The binder covers a largely acidic surface of CutA, a divalent-cation tolerance protein from Pseudomonadota, taking in the end of a helix, the loop that follows it and parts of nearby strands.

Target sequence: MSHSDSDIIIVFTTVDSVRDARSIARMLVEEGLAACVQIDQVRSVFEWDDVVDENLEFKMSIKTVSENFSVIEEKILEVHPYELPEIISIPVVHSYGPFADWVEQKCLNDDYSDNE

The binder is a nanobody, with this starting sequence: QVQLVESGGGLVQPGGSLRLSCAASGFSVSDTTFLWVGWFRQAPGQGLEAVAAISVYSGRTYYADSVKGRFTISRDNSKNTLYLQMNSLRAEDTAVYYCAAQRRRESPGDPLLVYWGQGTLVTVSS

In silico complex, binder last:
């Protein structure tokens, strides 16, 4: 099996309005924390207070590098409308080289570790 | 029960200063189940304008362009109080000023909960 040869990750978070999803996505791209954010409408099924419930949400797939996770988490917690937001990531095991290069290039920001 | 009570409004001359206070009860101004605490204003015949806010999580402050450099928002966690220091006041700052706080949602689809104070009038006039 191939080794992962990149530190590319996908971070997921979910909100209940497209306005919030677009606002977060724009912030992350403009600040050089993500190369791309994809927004999908999803139907979430979950248990709350012993009741299984459903809601329409907007799932965000954030293409970035693993070193940006902590800053991305802080930026999302700053503005996220939920008490308990989903903020999780998965590693990209294999990638098309030029795309991985592009993601790394767009996430090059030697100021991103500052609290700005 | 969440409550916000403003004080410190009044009549002030142009170029003057005023400090507004907002006493919070039923939650802490540092409670991260709230997204932000802040100030809004409504001038006669105008819509509601966001003036300044503090992100509860980070403590970072945000300002409307019209007040940057003149107004300072702060909080005192020991007194559970939010402040708005207003310097270099202008006639166009005349408005009713409201303290507000937004609670984060516990579950997707829960209603947006913004709590408001009753407002305090600031009049900037010669």

Residues are numbered sequentially along each chain, not by an antibody scheme. All structures and changes in binding are computed from modelled interfaces rather than measured. Each mutant is compared with the parent, meaning the best design so far, and every mutation is in one of the nanobody's binding loops (CDRs).

## Mutant 1: R105Q

Q: What happens when R105Q puts glutamine in CDR3?

A: It is predicted to impair binding severely. The parent's R105 forms a salt bridge with target D16, lies against Y82, and makes backbone-to-backbone hydrogen bonds with P81 and E83. The mutant cannot be placed reliably, perhaps because neutral glutamine cannot keep the salt bridge.

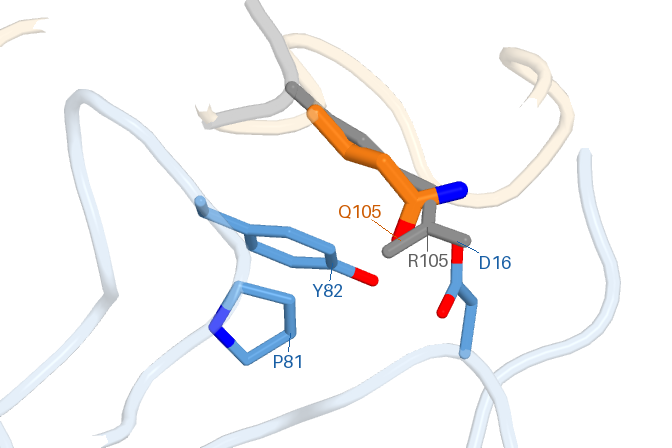
R105Q is laid onto the parent's pose, with the old side chain gray, the new one orange, and target D16, P81 and Y82 blue. Dashes in these pictures mark polar contacts in a single prediction; the description keeps to bonds found in a majority of the models.

## Mutant 2: R105V

Q: How does valine fare there, in R105V?

A: It comes out far behind in the prediction, with no dependable binding geometry. Short, branched and uncharged, valine offers nothing to replace arginine's pairing with target D16.

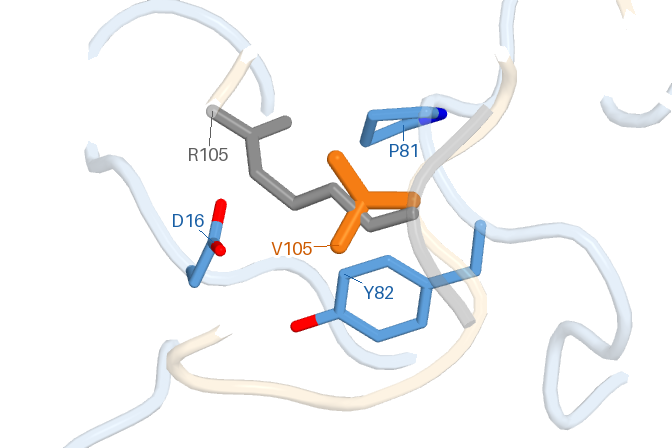
R105V is overlaid on the parent's pose beside target D16, P81 and Y82.

## Mutant 3: P108M

Q: What does P108M, further along CDR3, do?

A: It is expected to reduce affinity sharply. Proline nestles among target F46, N55, E57 and Y82, whereas the mutant has no convincing placement. Methionine may be too long for that space.

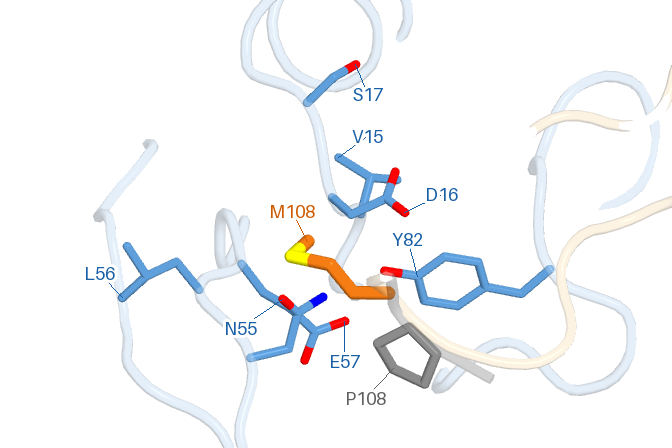
P108M is superimposed on the parent's pose near target D16, N55, E57 and Y82.

## Mutant 4: P108W

Q: What follows from the aromatic side chain of P108W?

A: The mutation is predicted to be very damaging. Proline's fit against target F46 and Y82 gives way to an uncertain interface, plausibly because tryptophan's rings lack room.

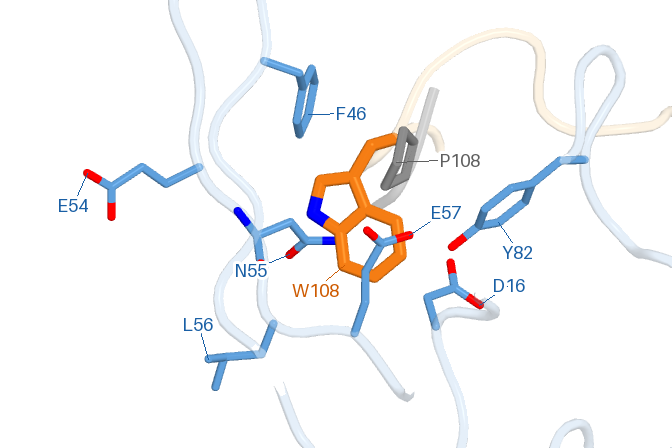
P108W is laid onto the parent's pose among target F46, N55, E57 and Y82.

## Mutant 5: P108N

Q: How does the polar substitution P108N compare?

A: In the prediction it comes out far behind, and its contacts cannot be assigned with confidence. Asparagine could in principle hydrogen-bond to target N55 or E57, but even its modest bulk may crowd the site proline occupies.

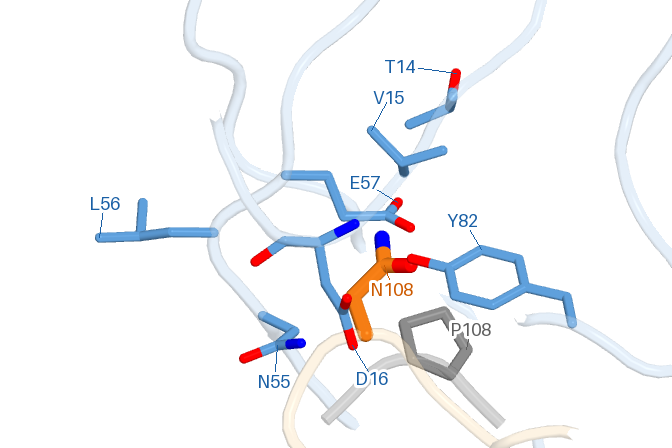
P108N is overlaid on the parent's pose near target D16, N55, E57 and Y82.

## Mutant 6: R104K

Q: What is the effect of R104K, which swaps one positive CDR3 residue for another?

A: It is predicted to impair binding. R104 hydrogen-bonds to the target backbone at L77 and H80 and rests against P81, Y82 and E83. The mutant's placement is uncertain, which suggests that arginine's flat, multi-donor guanidinium group matters beyond its charge.

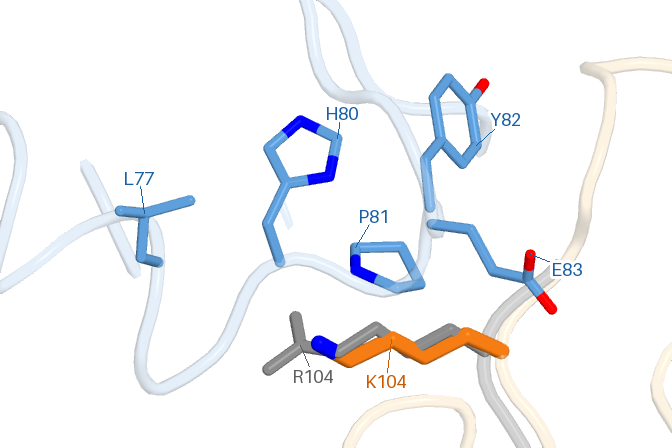
R104K is shown with target L77, H80, P81, Y82 and E83.

## Mutant 7: S107R

Q: Where does the CDR3 mutation S107R leave the design?

A: It comes out ahead in the prediction and becomes the parent. Both serine and arginine touch target W48, so no new partner explains the gain. Arginine may cover the ring more fully or complement the acidic surroundings.

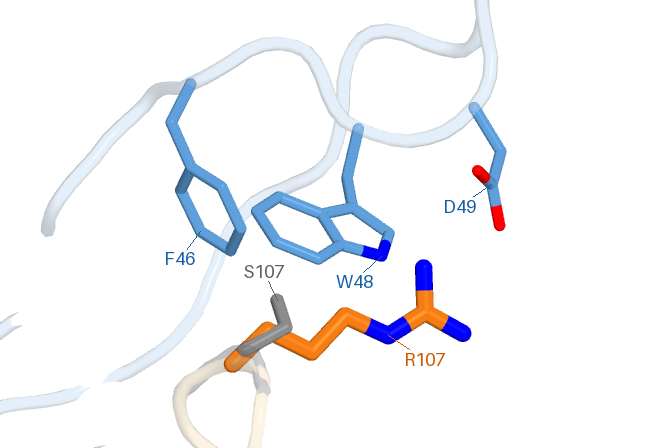
S107R appears beside target F46, W48 and D49.

## Mutant 8: E106L

Q: What comes of removing a CDR3 charge with E106L?

A: The mutation is predicted to be tolerated, without a gain, and is not kept. Glutamate sits close to the like-charged target E83, while leucine contacts W48 instead. Relieving that repulsion evidently brings little net benefit.

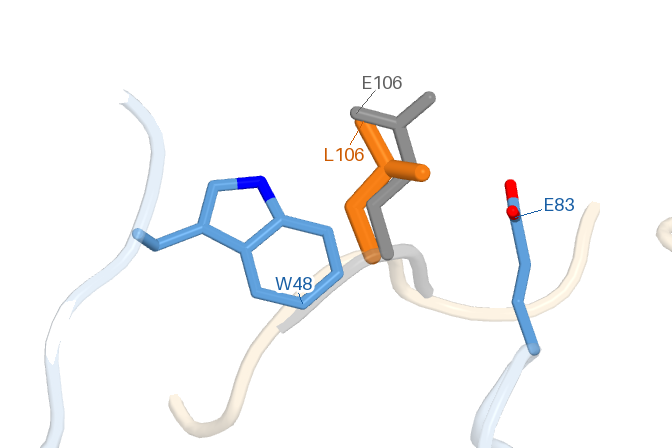
E106L is drawn with target W48 and E83.

## Mutant 9: P108A

Q: How does alanine fare in P108A?

A: Affinity is expected to stay about the same, and proline is retained. Alanine keeps contact with target N55 and E57 and adds D16, but loses F46, Y82 and a backbone hydrogen bond to N55. Binder R107 also gains a salt bridge with target D53. Given the larger replacements, small size seems more important here than proline's ring.

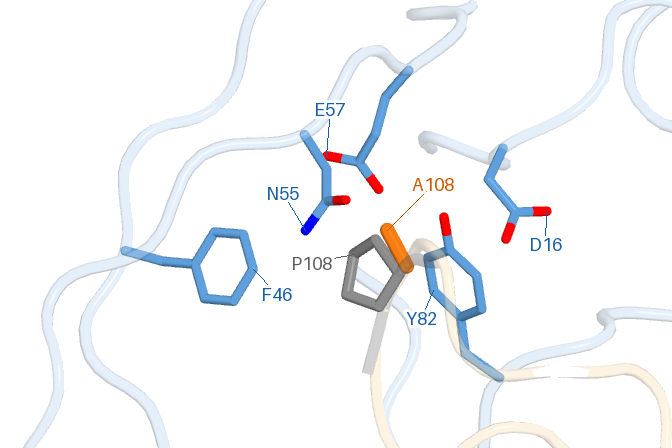
P108A is shown among target D16, F46, N55, E57 and Y82.

## Mutant 10: R105S

Q: What does a small hydroxyl side chain do in R105S?

A: A large loss of affinity is expected, and no trustworthy bound arrangement emerges. Serine has neither the reach nor the charge of arginine, which probably costs it the link to target D16.

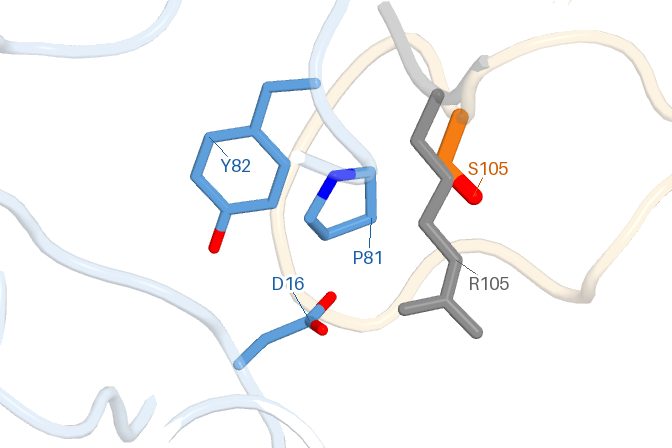
R105S is superimposed on the parent's pose beside target D16, P81 and Y82.

## Mutant 11: Y57R

Q: How does Y57R in CDR2 compare with the parent?

A: It comes out level in the prediction, so tyrosine stays. Tyrosine lies along target E74, L77 and E78; arginine forms a salt bridge with E74 and still touches L77. The new charge pair may merely offset the lost ring contact.

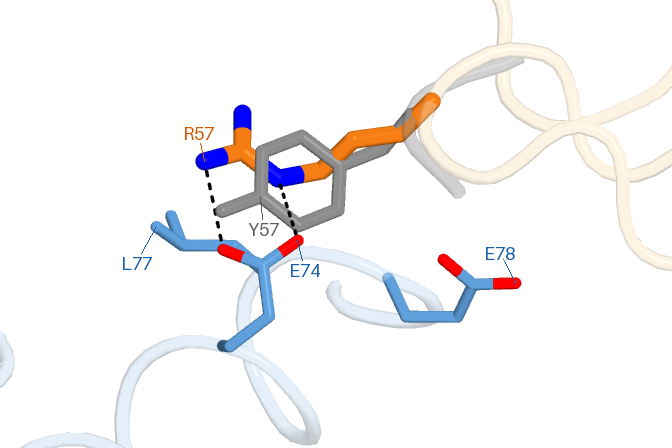
Y57R appears with target E74, L77 and E78.

## Mutant 12: R105L

Q: What happens with leucine in R105L?

A: It is predicted to be highly damaging, leaving the nanobody's position in doubt. Leucine can mimic arginine's hydrocarbon stem but not its salt bridge to target D16, so nonpolar bulk seems insufficient.

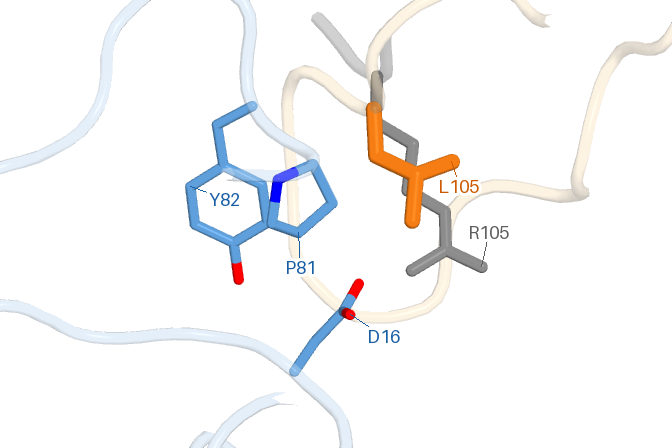
R105L is laid onto the parent's pose near target D16, P81 and Y82.

## Mutant 13: S55L

Q: What is the result of S55L in CDR2?

A: It is predicted to improve binding and is carried forward alongside S107R. Like serine, leucine contacts target E78, perhaps covering more of its nonpolar stem. Elsewhere, binder R60 and R107 gain salt bridges with target E78 and D53 respectively, while binder Y62 loses its hydrogen bond to E78. The benefit may therefore be partly indirect.

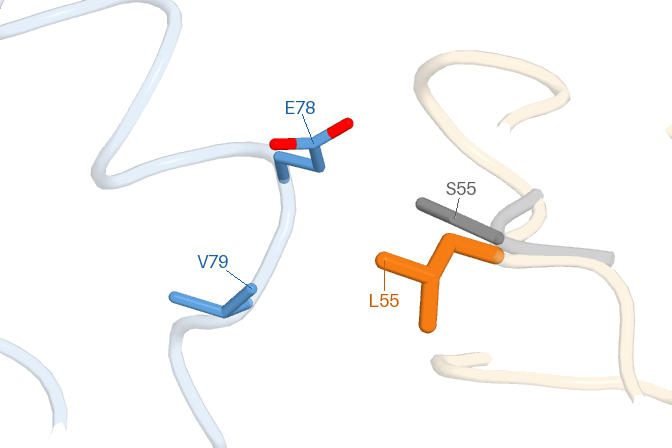
S55L is drawn beside target E78 and V79.

## Mutant 14: L35D

Q: What does L35D do in CDR1?

A: It is expected to reduce affinity greatly. Leucine makes a hydrophobic contact with target V79, and the mutant yields no reliable complex. Burying a carboxylate there, near an acidic surface, is probably costly.

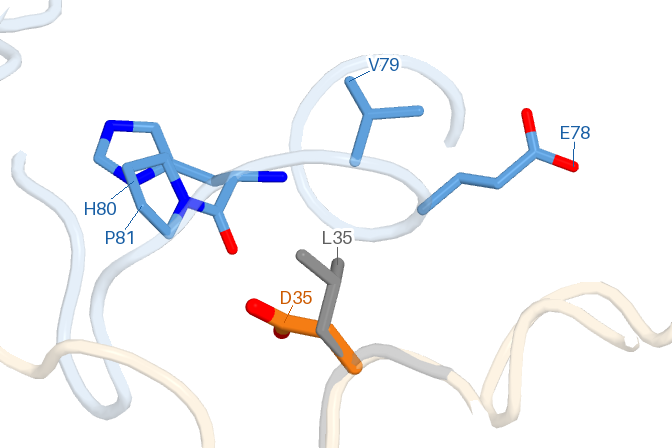
L35D is overlaid on the parent's pose near target E78, V79, H80 and P81.

## Mutant 15: R60T

Q: How does the design respond to R60T in CDR2?

A: Predicted binding is essentially unchanged, and the parent stands. Arginine pairs with target E78 but sits near the positive K75. Threonine hydrogen-bonds to E78 instead, so losing both an attraction and a repulsion may balance out.

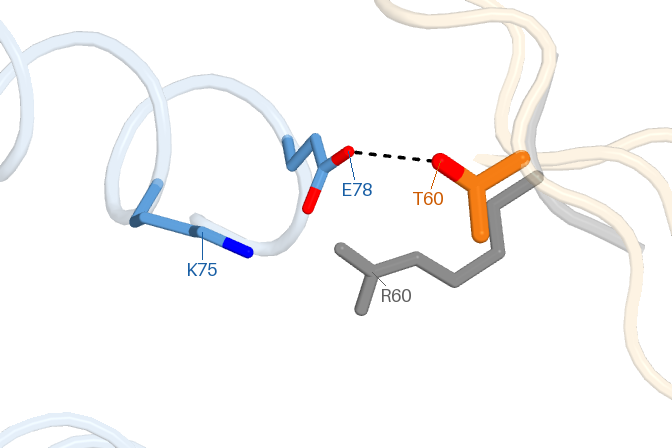
R60T is shown with target K75 and E78.

## Mutant 16: R105K

Q: What happens with lysine in R105K?

A: The mutation is expected to enhance affinity and is kept. Lysine preserves the salt bridge to target D16, the contact with Y82 and the backbone hydrogen bonds to P81 and E83, supporting a need for positive charge. These shared contacts do not explain its advantage, though binder E106 no longer presses against target E83.

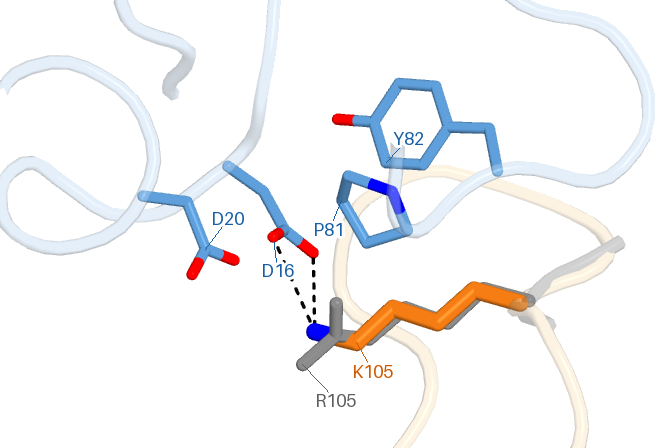
R105K appears with target D16, D20, P81 and Y82.

## What this target wants

The best design combines S55L, R105K and S107R, and comes out far ahead of the start in the prediction, with a confidently modelled interface.

Final sequence: QVQLVESGGGLVQPGGSLRLSCAASGFSVSDTTFLWVGWFRQAPGQGLEAVAAILVYSGRTYYADSVKGRFTISRDNSKNTLYLQMNSLRAEDTAVYYCAAQRRKERPGDPLLVYWGQGTLVTVSS

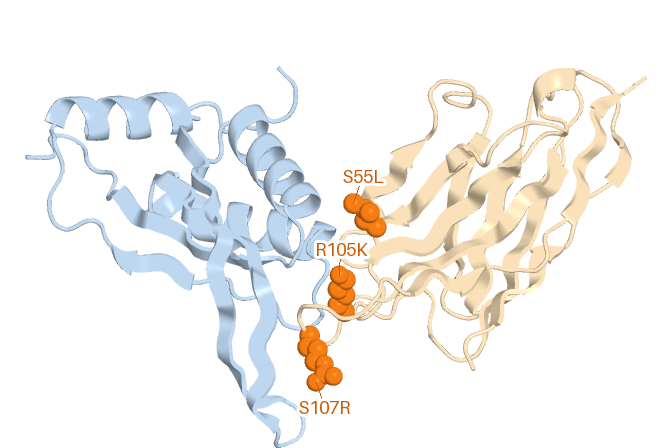
The final complex shows the target in pale blue and the binder in pale orange, with side chains that differ from the start as orange spheres.

The predictions favor an interface anchored by CDR3. Binder position 104 prefers arginine to lysine for bonding to the target backbone. Position 105 needs a positive charge facing target D16, preferably lysine. Arginine suits position 107 beside target W48, and position 108 calls for compact proline or alanine.

In the other loops, the predictions favor leucine at binder position 35 against target V79 and at 55 against target E78. Binder positions 57, 60 and 106 each tolerate the one alternative tried, so an added salt bridge or a removed repulsion does not guarantee a gain. The changes to avoid are a neutral residue at 105, a larger side chain at 108, lysine at 104 and aspartate at 35.